Client: What is the starting design, and how does it sit on its target?

The target, a Dabb family protein from Mycobacteriales: MIKHVVAFKFRSEISDLDQQYIFAALNSFPDDYPTMRNWTLAPNSSNRDDTMSHAFIVEFDTRADLDAYLTGAAHEKFVQEVWRPAVKTQIIVTLESVGSIADSE

The starting nanobody, numbered sequentially along its chain: QVQLVESGGGLVQPGGSLRLSCAASGSSLSTYIVGWYRQAPGEQRESVASMNSGGVTDYADSVKGRFTISRDNAKNTVALQMNSLKPEDTAVYYCHALRITRRGWDSYWGQGTQVTVSS

Predicted structure:
Amino acid sequence: MIKHVVAFKFRSEISDLDQQYIFAALNSFPDDYPTMRNWTLAPNSSNRDDTMSHAFIVEFDTRADLDAYLTGAAHEKFVQEVWRPAVKTQIIVTLESVGSIADSE
Amino acid sequence: QVQLVESGGGLVQPGGSLRLSCAASGSSLSTYIVGWYRQAPGEQRESVASMNSGGVTDYADSVKGRFTISRDNAKNTVALQMNSLKPEDTAVYYCHALRITRRGWDSYWGQGTQVTVSS
């Protein structure tokens, strides 16, 4: 099980309407990438740290499924044409279960 | 269809100034988010400055106070005034235009212009 987590903040010039359109594009990814599991996109509601305004979290069964998404032509097109121009800052974390922690339940 | 062509790059000494210009053809930029991006060898492309159709701007922290983005909708151009240049500003600079709609997006990149800050 691979978890891919992206926390981000939009640039100041990205209007609320443009943000909604970008969210719609992101939320369509599970339809385009059927290997995606448990897709979540949500605002950051933390009162302690507002550096990042939103995050999305998605799971893949294998590293190969994640890598196919990340290197796919559709992903690269969206990233180059929309995502990088719209995002002020982001943190990307890819997590792999160490076997017993998540599975010991 | 929009074509973007950058100009104004070159070699300049530290502390110097350059003005980059981006001319658009094929369609008006007036409804686009416009911006300047840069990429140094071995690095990812990063935003430098951007402006939406309402004039709201965003700047990278590393260039605030030194660089100014402007647009001229009548000439269909975007400019970047770069003052107090540092060697760290050396990169290929790209013009970008983005319009996001309910149905998708229109995104265009120029070919880039080299800026080199060196003694």

Consultant: Nothing here is measured; structures and outcomes alike are computed predictions. The binder's CDR2 meets the target's Arg11–Glu13 loop through Ser50, Asn52, Val56 and Asp58. In CDR3, Ile100 packs against the target's helical Asp18, Tyr21 and Ile22, while Trp105 lies against Phe78, Glu81 and Val82.

Client: Does Ser107Pro retain, exceed or fall short of the starting design's binding?

Consultant: It exceeds it in the prediction and becomes the working design. This CDR3 position loses a hydrogen bond to the backbone of target Glu81 but still packs there, and binder Leu98 gains contact with target Pro85. Proline may help by stiffening the loop.

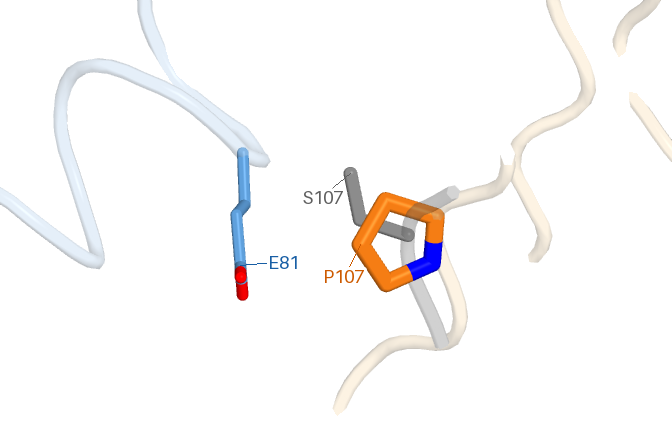
Ser107Pro beside target Glu81, with the old side chain gray, the new one orange and target residues blue. In every panel, a dashed line is a polar contact in that particular model; the description keeps to bonds found in a majority of the models.

Client: True or false: Leu98Phe boosts affinity.

Consultant: False; predicted affinity drops sharply. Leu98 in CDR3 rests against target Pro85, whereas phenylalanine leaves no reliable model of the complex. The ring may be too bulky.

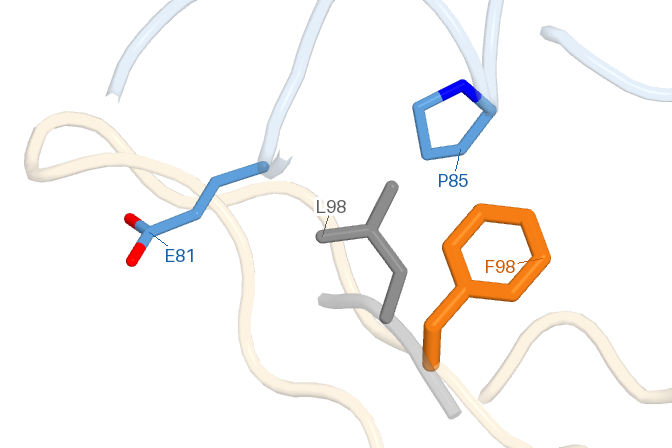
Leu98Phe with target Glu81 and Pro85.

Client: With Ile33Leu, would the binder hold on more firmly?

Consultant: No, far less firmly, as modelled. Ile33 in CDR1 only grazes target Glu13, Ile14 and Asp18, yet its isomer has no convincing placement. Such light contacts don't explain the loss.

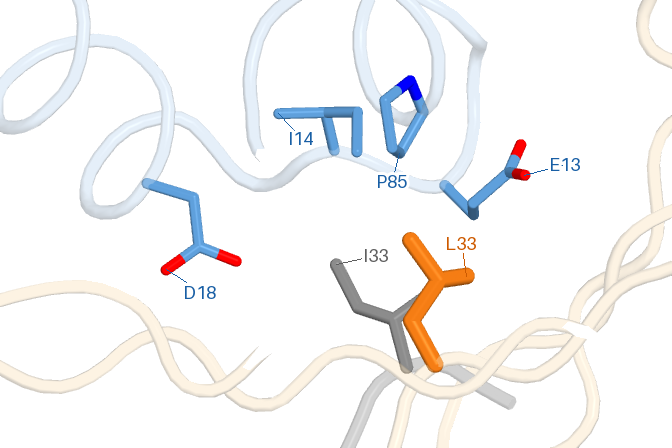
Ile33Leu with target Glu13, Ile14, Asp18 and Pro85.

Client: Does Ser50Gln/Asp58Arg tend to improve or spoil binding?

Consultant: It is predicted to spoil it badly, leaving the docking uncertain. In the working design, Ser50 hydrogen-bonds to target Arg11 and Glu13, while Asp58 hydrogen-bonds to Ser12 and forms a salt bridge with Lys88. Both replacements are longer, and arginine brings positive charge near Arg11 and Lys88, but either mutation could be responsible.

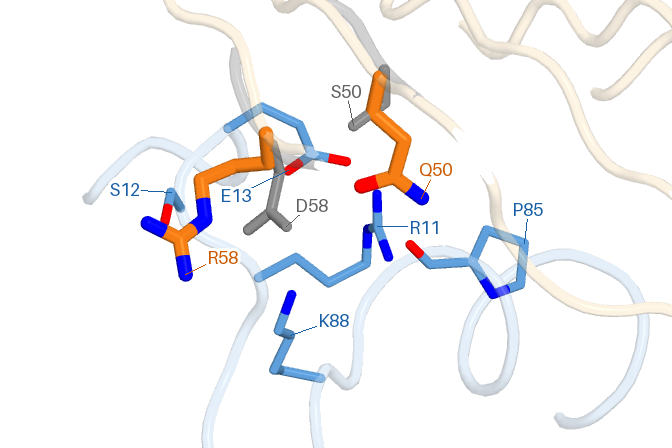
Ser50Gln/Asp58Arg laid onto the earlier pose, with target Arg11, Ser12, Glu13 and Lys88.

Client: Rate Asp58Tyr/Leu98Tyr: helps, hurts or neutral?

Consultant: It hurts predicted binding severely, and no dependable pose emerges. Large rings replace both the aspartate at the target's loop and the leucine on its Pro85, so crowding is plausible at either site.

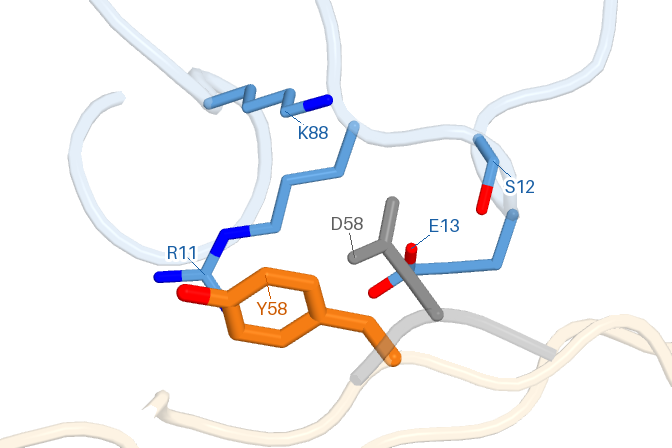
Asp58Tyr with target Arg11, Ser12, Glu13 and Lys88.

Client: How does Thr101His compare with the working design?

Consultant: It exceeds it in predicted binding and is carried forward. Both residues merely brush target Tyr21, though binder Trp105 now also packs against target Lys77. The benefit may come indirectly, through the shape of CDR3.

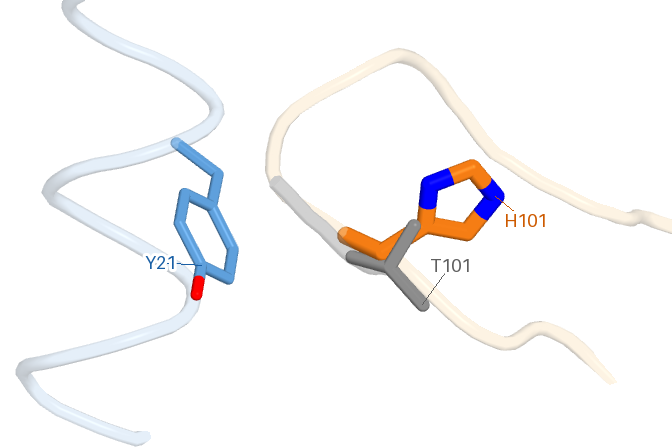
Thr101His beside target Tyr21.

Client: True or false: Tyr59Trp/Ile100Leu raises affinity.

Consultant: True, computed affinity rises, and both mutations join the working design. Leu100 keeps isoleucine's contacts with target Asp18, Tyr21 and Ile22 and adds Val82, perhaps fitting this largely hydrophobic patch better. Trp59 in CDR2 skims target Lys88, where tyrosine had no steady contact, and binder Leu98 loses its packing on Pro85. Neither mutation can be credited alone.

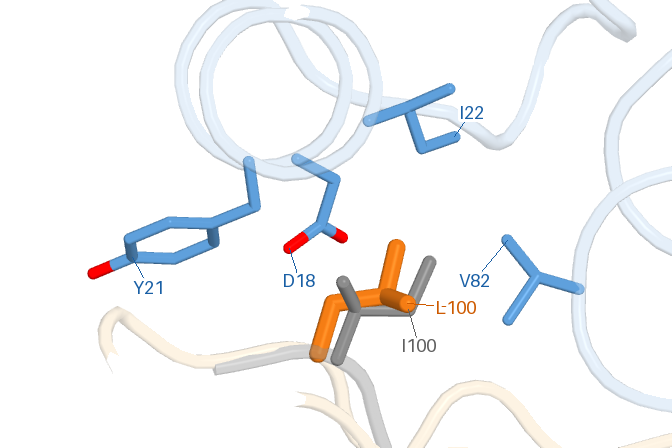
Ile100Leu with target Asp18, Tyr21, Ile22 and Val82.

Client: Would Asp106Glu give a firmer hold?

Consultant: No, the modelled hold is about as firm as before, so Asp106 stays. Neither acid makes steady contact with the target from this CDR3 position.

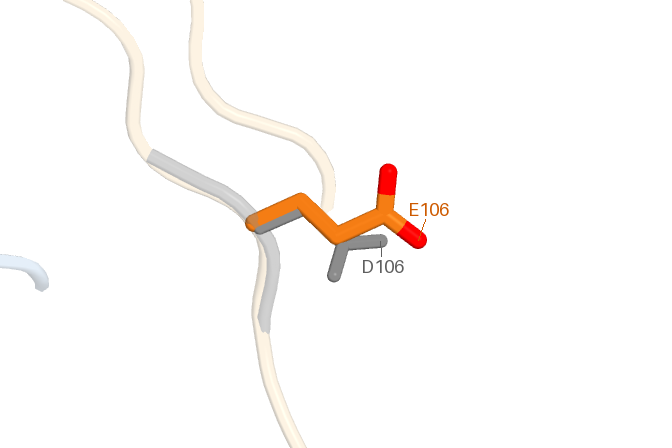
Asp106Glu, with no target residue close enough to draw.

Client: Does Asp58Ser/His101Tyr improve or spoil binding?

Consultant: It seems to do neither in the prediction and is not adopted. Ser58 gives up aspartate's links to target Ser12 and Lys88, but replaces a like-charge encounter with Glu13 by a hydrogen bond. Binder Val56 gains packing on Glu13, and Thr57 a backbone hydrogen bond to Ser12, which may compensate. Tyr101, like histidine, hardly reaches target Tyr21.

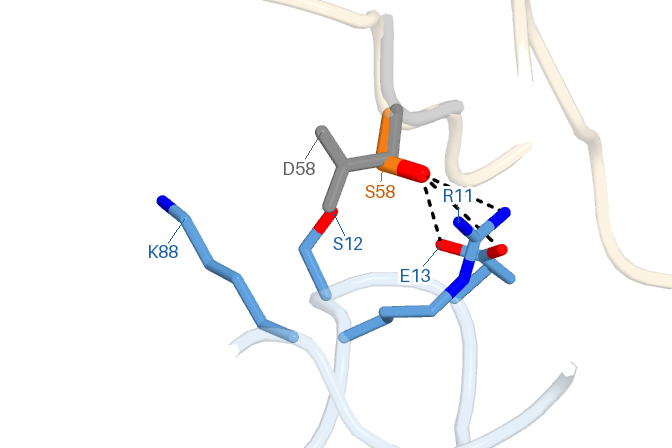
Asp58Ser with target Arg11, Ser12, Glu13 and Lys88.

Client: Does Ser50Ile help, hurt or change nothing?

Consultant: It hurts greatly in the prediction, with no trustworthy arrangement. Isoleucine cannot make serine's side-chain hydrogen bonds to target Arg11 and Glu13, and probably wedges hydrophobic bulk against charged groups.

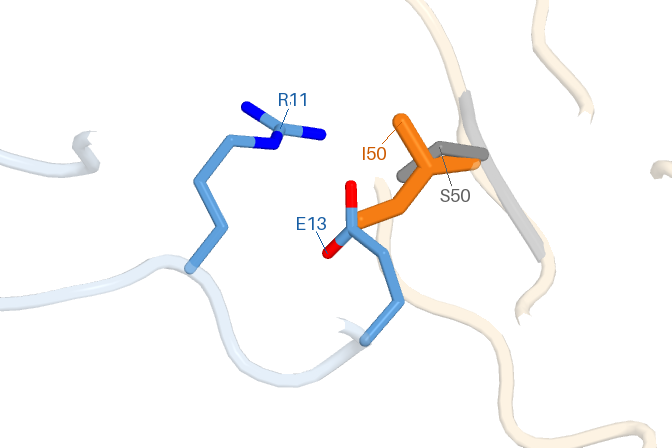
Ser50Ile laid onto the earlier pose, with target Arg11 and Glu13.

Client: Does Ile33Val retain, exceed or fall short of the working design's binding?

Consultant: It is predicted to fall far short. Valine still grazes target Glu13 and Asp18, losing only a faint contact with Ile14. That seems too little to explain the drop; isoleucine's exact shape may support the neighboring binder loops.

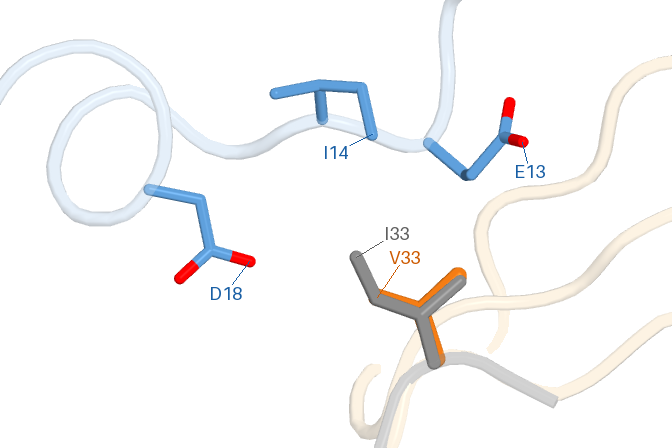
Ile33Val with target Glu13, Ile14 and Asp18.

Client: True or false: Leu100Arg boosts affinity.

Consultant: False; expected affinity falls steeply, and the pose becomes unreliable. Although target Asp18 offers an opposite charge, leucine's other partners are Tyr21, Ile22 and Val82, which probably suit a long, charged side chain poorly.

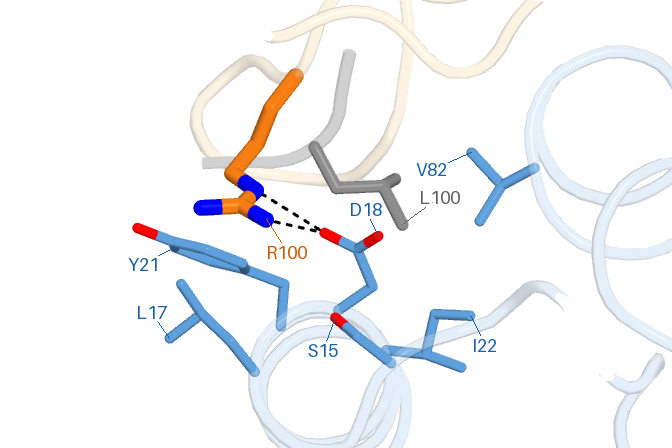
Leu100Arg with target Asp18, Tyr21, Ile22 and Val82.

Client: Would the binder grip more firmly with Ser50Asp?

Consultant: No, much less firmly in the model, which finds no convincing complex. Aspartate could in principle pair with target Arg11, but serine's other partner, Glu13, would likely repel it. A small, neutral hydroxyl can serve both.

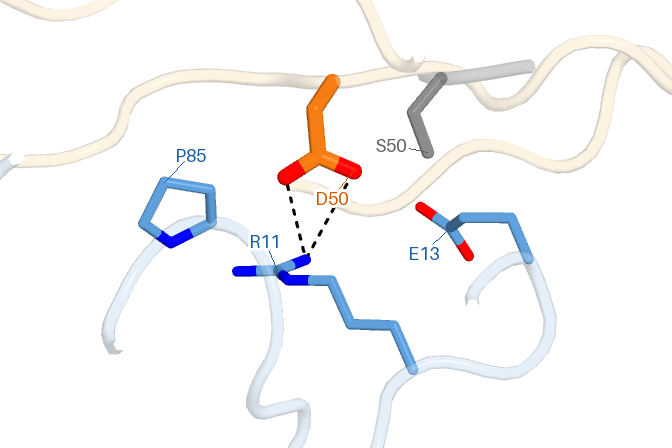
Ser50Asp with target Arg11, Glu13 and Pro85.

Client: Does Asp58Trp/Leu100Trp tend to improve or spoil binding?

Consultant: It spoils predicted binding heavily, leaving no credible docking. Asp58 fits against the target's loop and Leu100 against its helices. Tryptophan could overfill either space, and the effects cannot be separated.

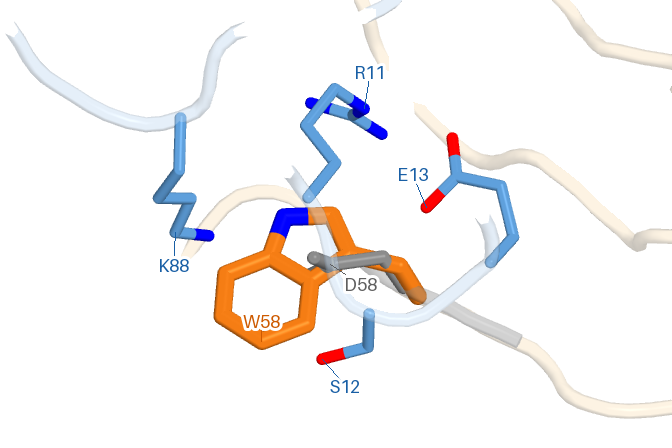
Asp58Trp laid onto the earlier pose, with target Arg11, Ser12, Glu13 and Lys88.

Client: Rate Asp58Tyr alone: helps, hurts or neutral?

Consultant: It hurts the prediction severely, so this mutation by itself is enough to unsettle the pose. Aspartate's bonds to target Ser12 and Lys88 are at stake, but the serine variant manages without them, making bulk the likelier problem.

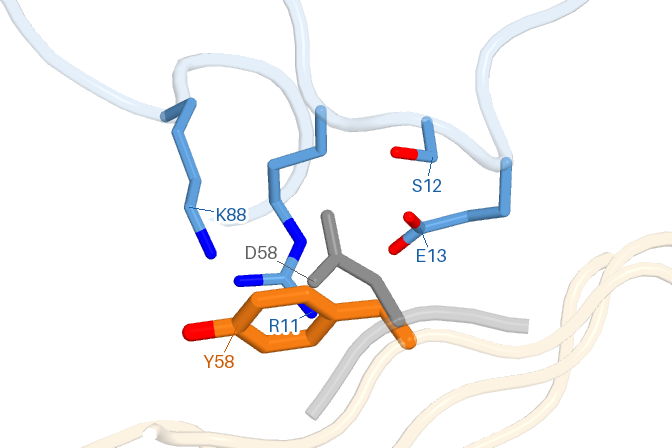
Asp58Tyr laid onto the earlier pose, with target Arg11, Ser12, Glu13 and Lys88.

Client: Where does Asp58Phe/Leu100Asp stand against the working design?

Consultant: It falls far short in predicted binding, without a dependable placement. Phenylalanine puts another ring against the target's polar loop, while aspartate replaces leucine's hydrophobic packing with a negative charge near target Asp18. Either could account for it.

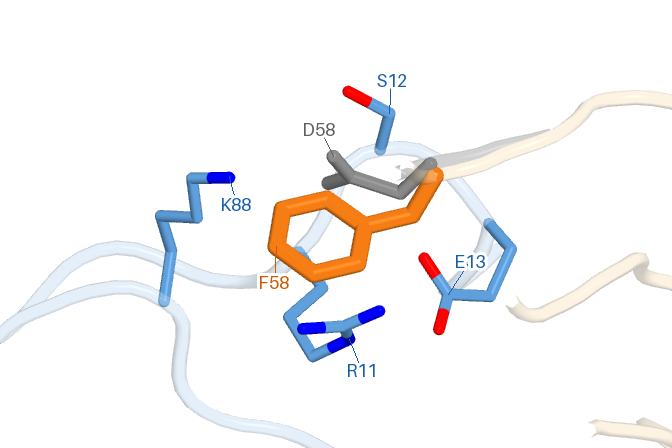
Asp58Phe laid onto the earlier pose, with target Arg11, Ser12, Glu13 and Lys88.

Client: True or false: Ile33Tyr raises affinity.

Consultant: False; computed affinity drops sharply. Tyrosine packs against target Glu13, Ile14 and Asp18, which isoleucine only skims, and hydrogen-bonds to Asp18 and the Ser15 backbone. Binder Val56 and Thr57 also gain loop contacts. However, binder Ser50 loses its bond to Arg11 and its packing on Glu13, and Asp58 stops packing on Arg11. The ring may gain its contacts by disturbing CDR2's fit.

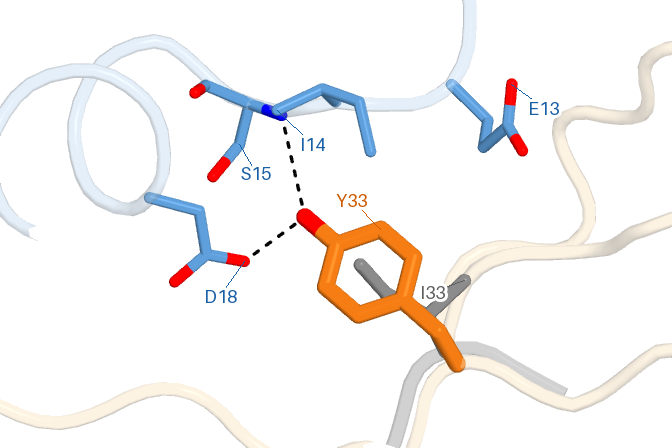
Ile33Tyr with target Glu13, Ile14, Ser15 and Asp18.

Client: Which design is best overall?

Consultant: The one carrying Tyr59Trp/Ile100Leu/Thr101His/Ser107Pro. Its predicted binding is far better than the starting design's, though the modelled interface is only moderately confident.

Its sequence: QVQLVESGGGLVQPGGSLRLSCAASGSSLSTYIVGWYRQAPGEQRESVASMNSGGVTDWADSVKGRFTISRDNAKNTVALQMNSLKPEDTAVYYCHALRLHRRGWDPYWGQGTQVTVSS

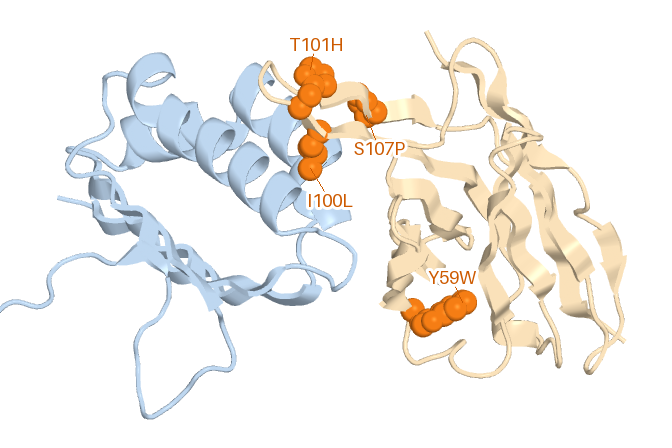
The final complex, with the target pale blue, the binder pale orange and the changed side chains as orange spheres.

Client: What does this target want from a binder?

Consultant: At the target's Arg11–Glu13 loop, the predictions favor small polar side chains: serine at binder position 50 and aspartate at 58, where serine is tolerated alongside Tyr101. Binder Ser47 and Asn52 add hydrogen bonds, though neither is varied.

Against the target's helices, they favor a medium aliphatic residue at binder position 100, with leucine, introduced together with Trp59, reaching Tyr21, Ile22 and Val82. Proline is preferred at 107, beside target Glu81, and histidine over threonine at 101. The unchanged Trp105 covers target Phe78, Glu81 and Val82, and His96 rests on Pro85.

The predictions argue for keeping binder Ile33 despite its light contacts, and for avoiding rings at 58 and 98, larger or charged residues at 50, and charge or extra bulk at 100. Several of those warnings rest partly on paired mutations.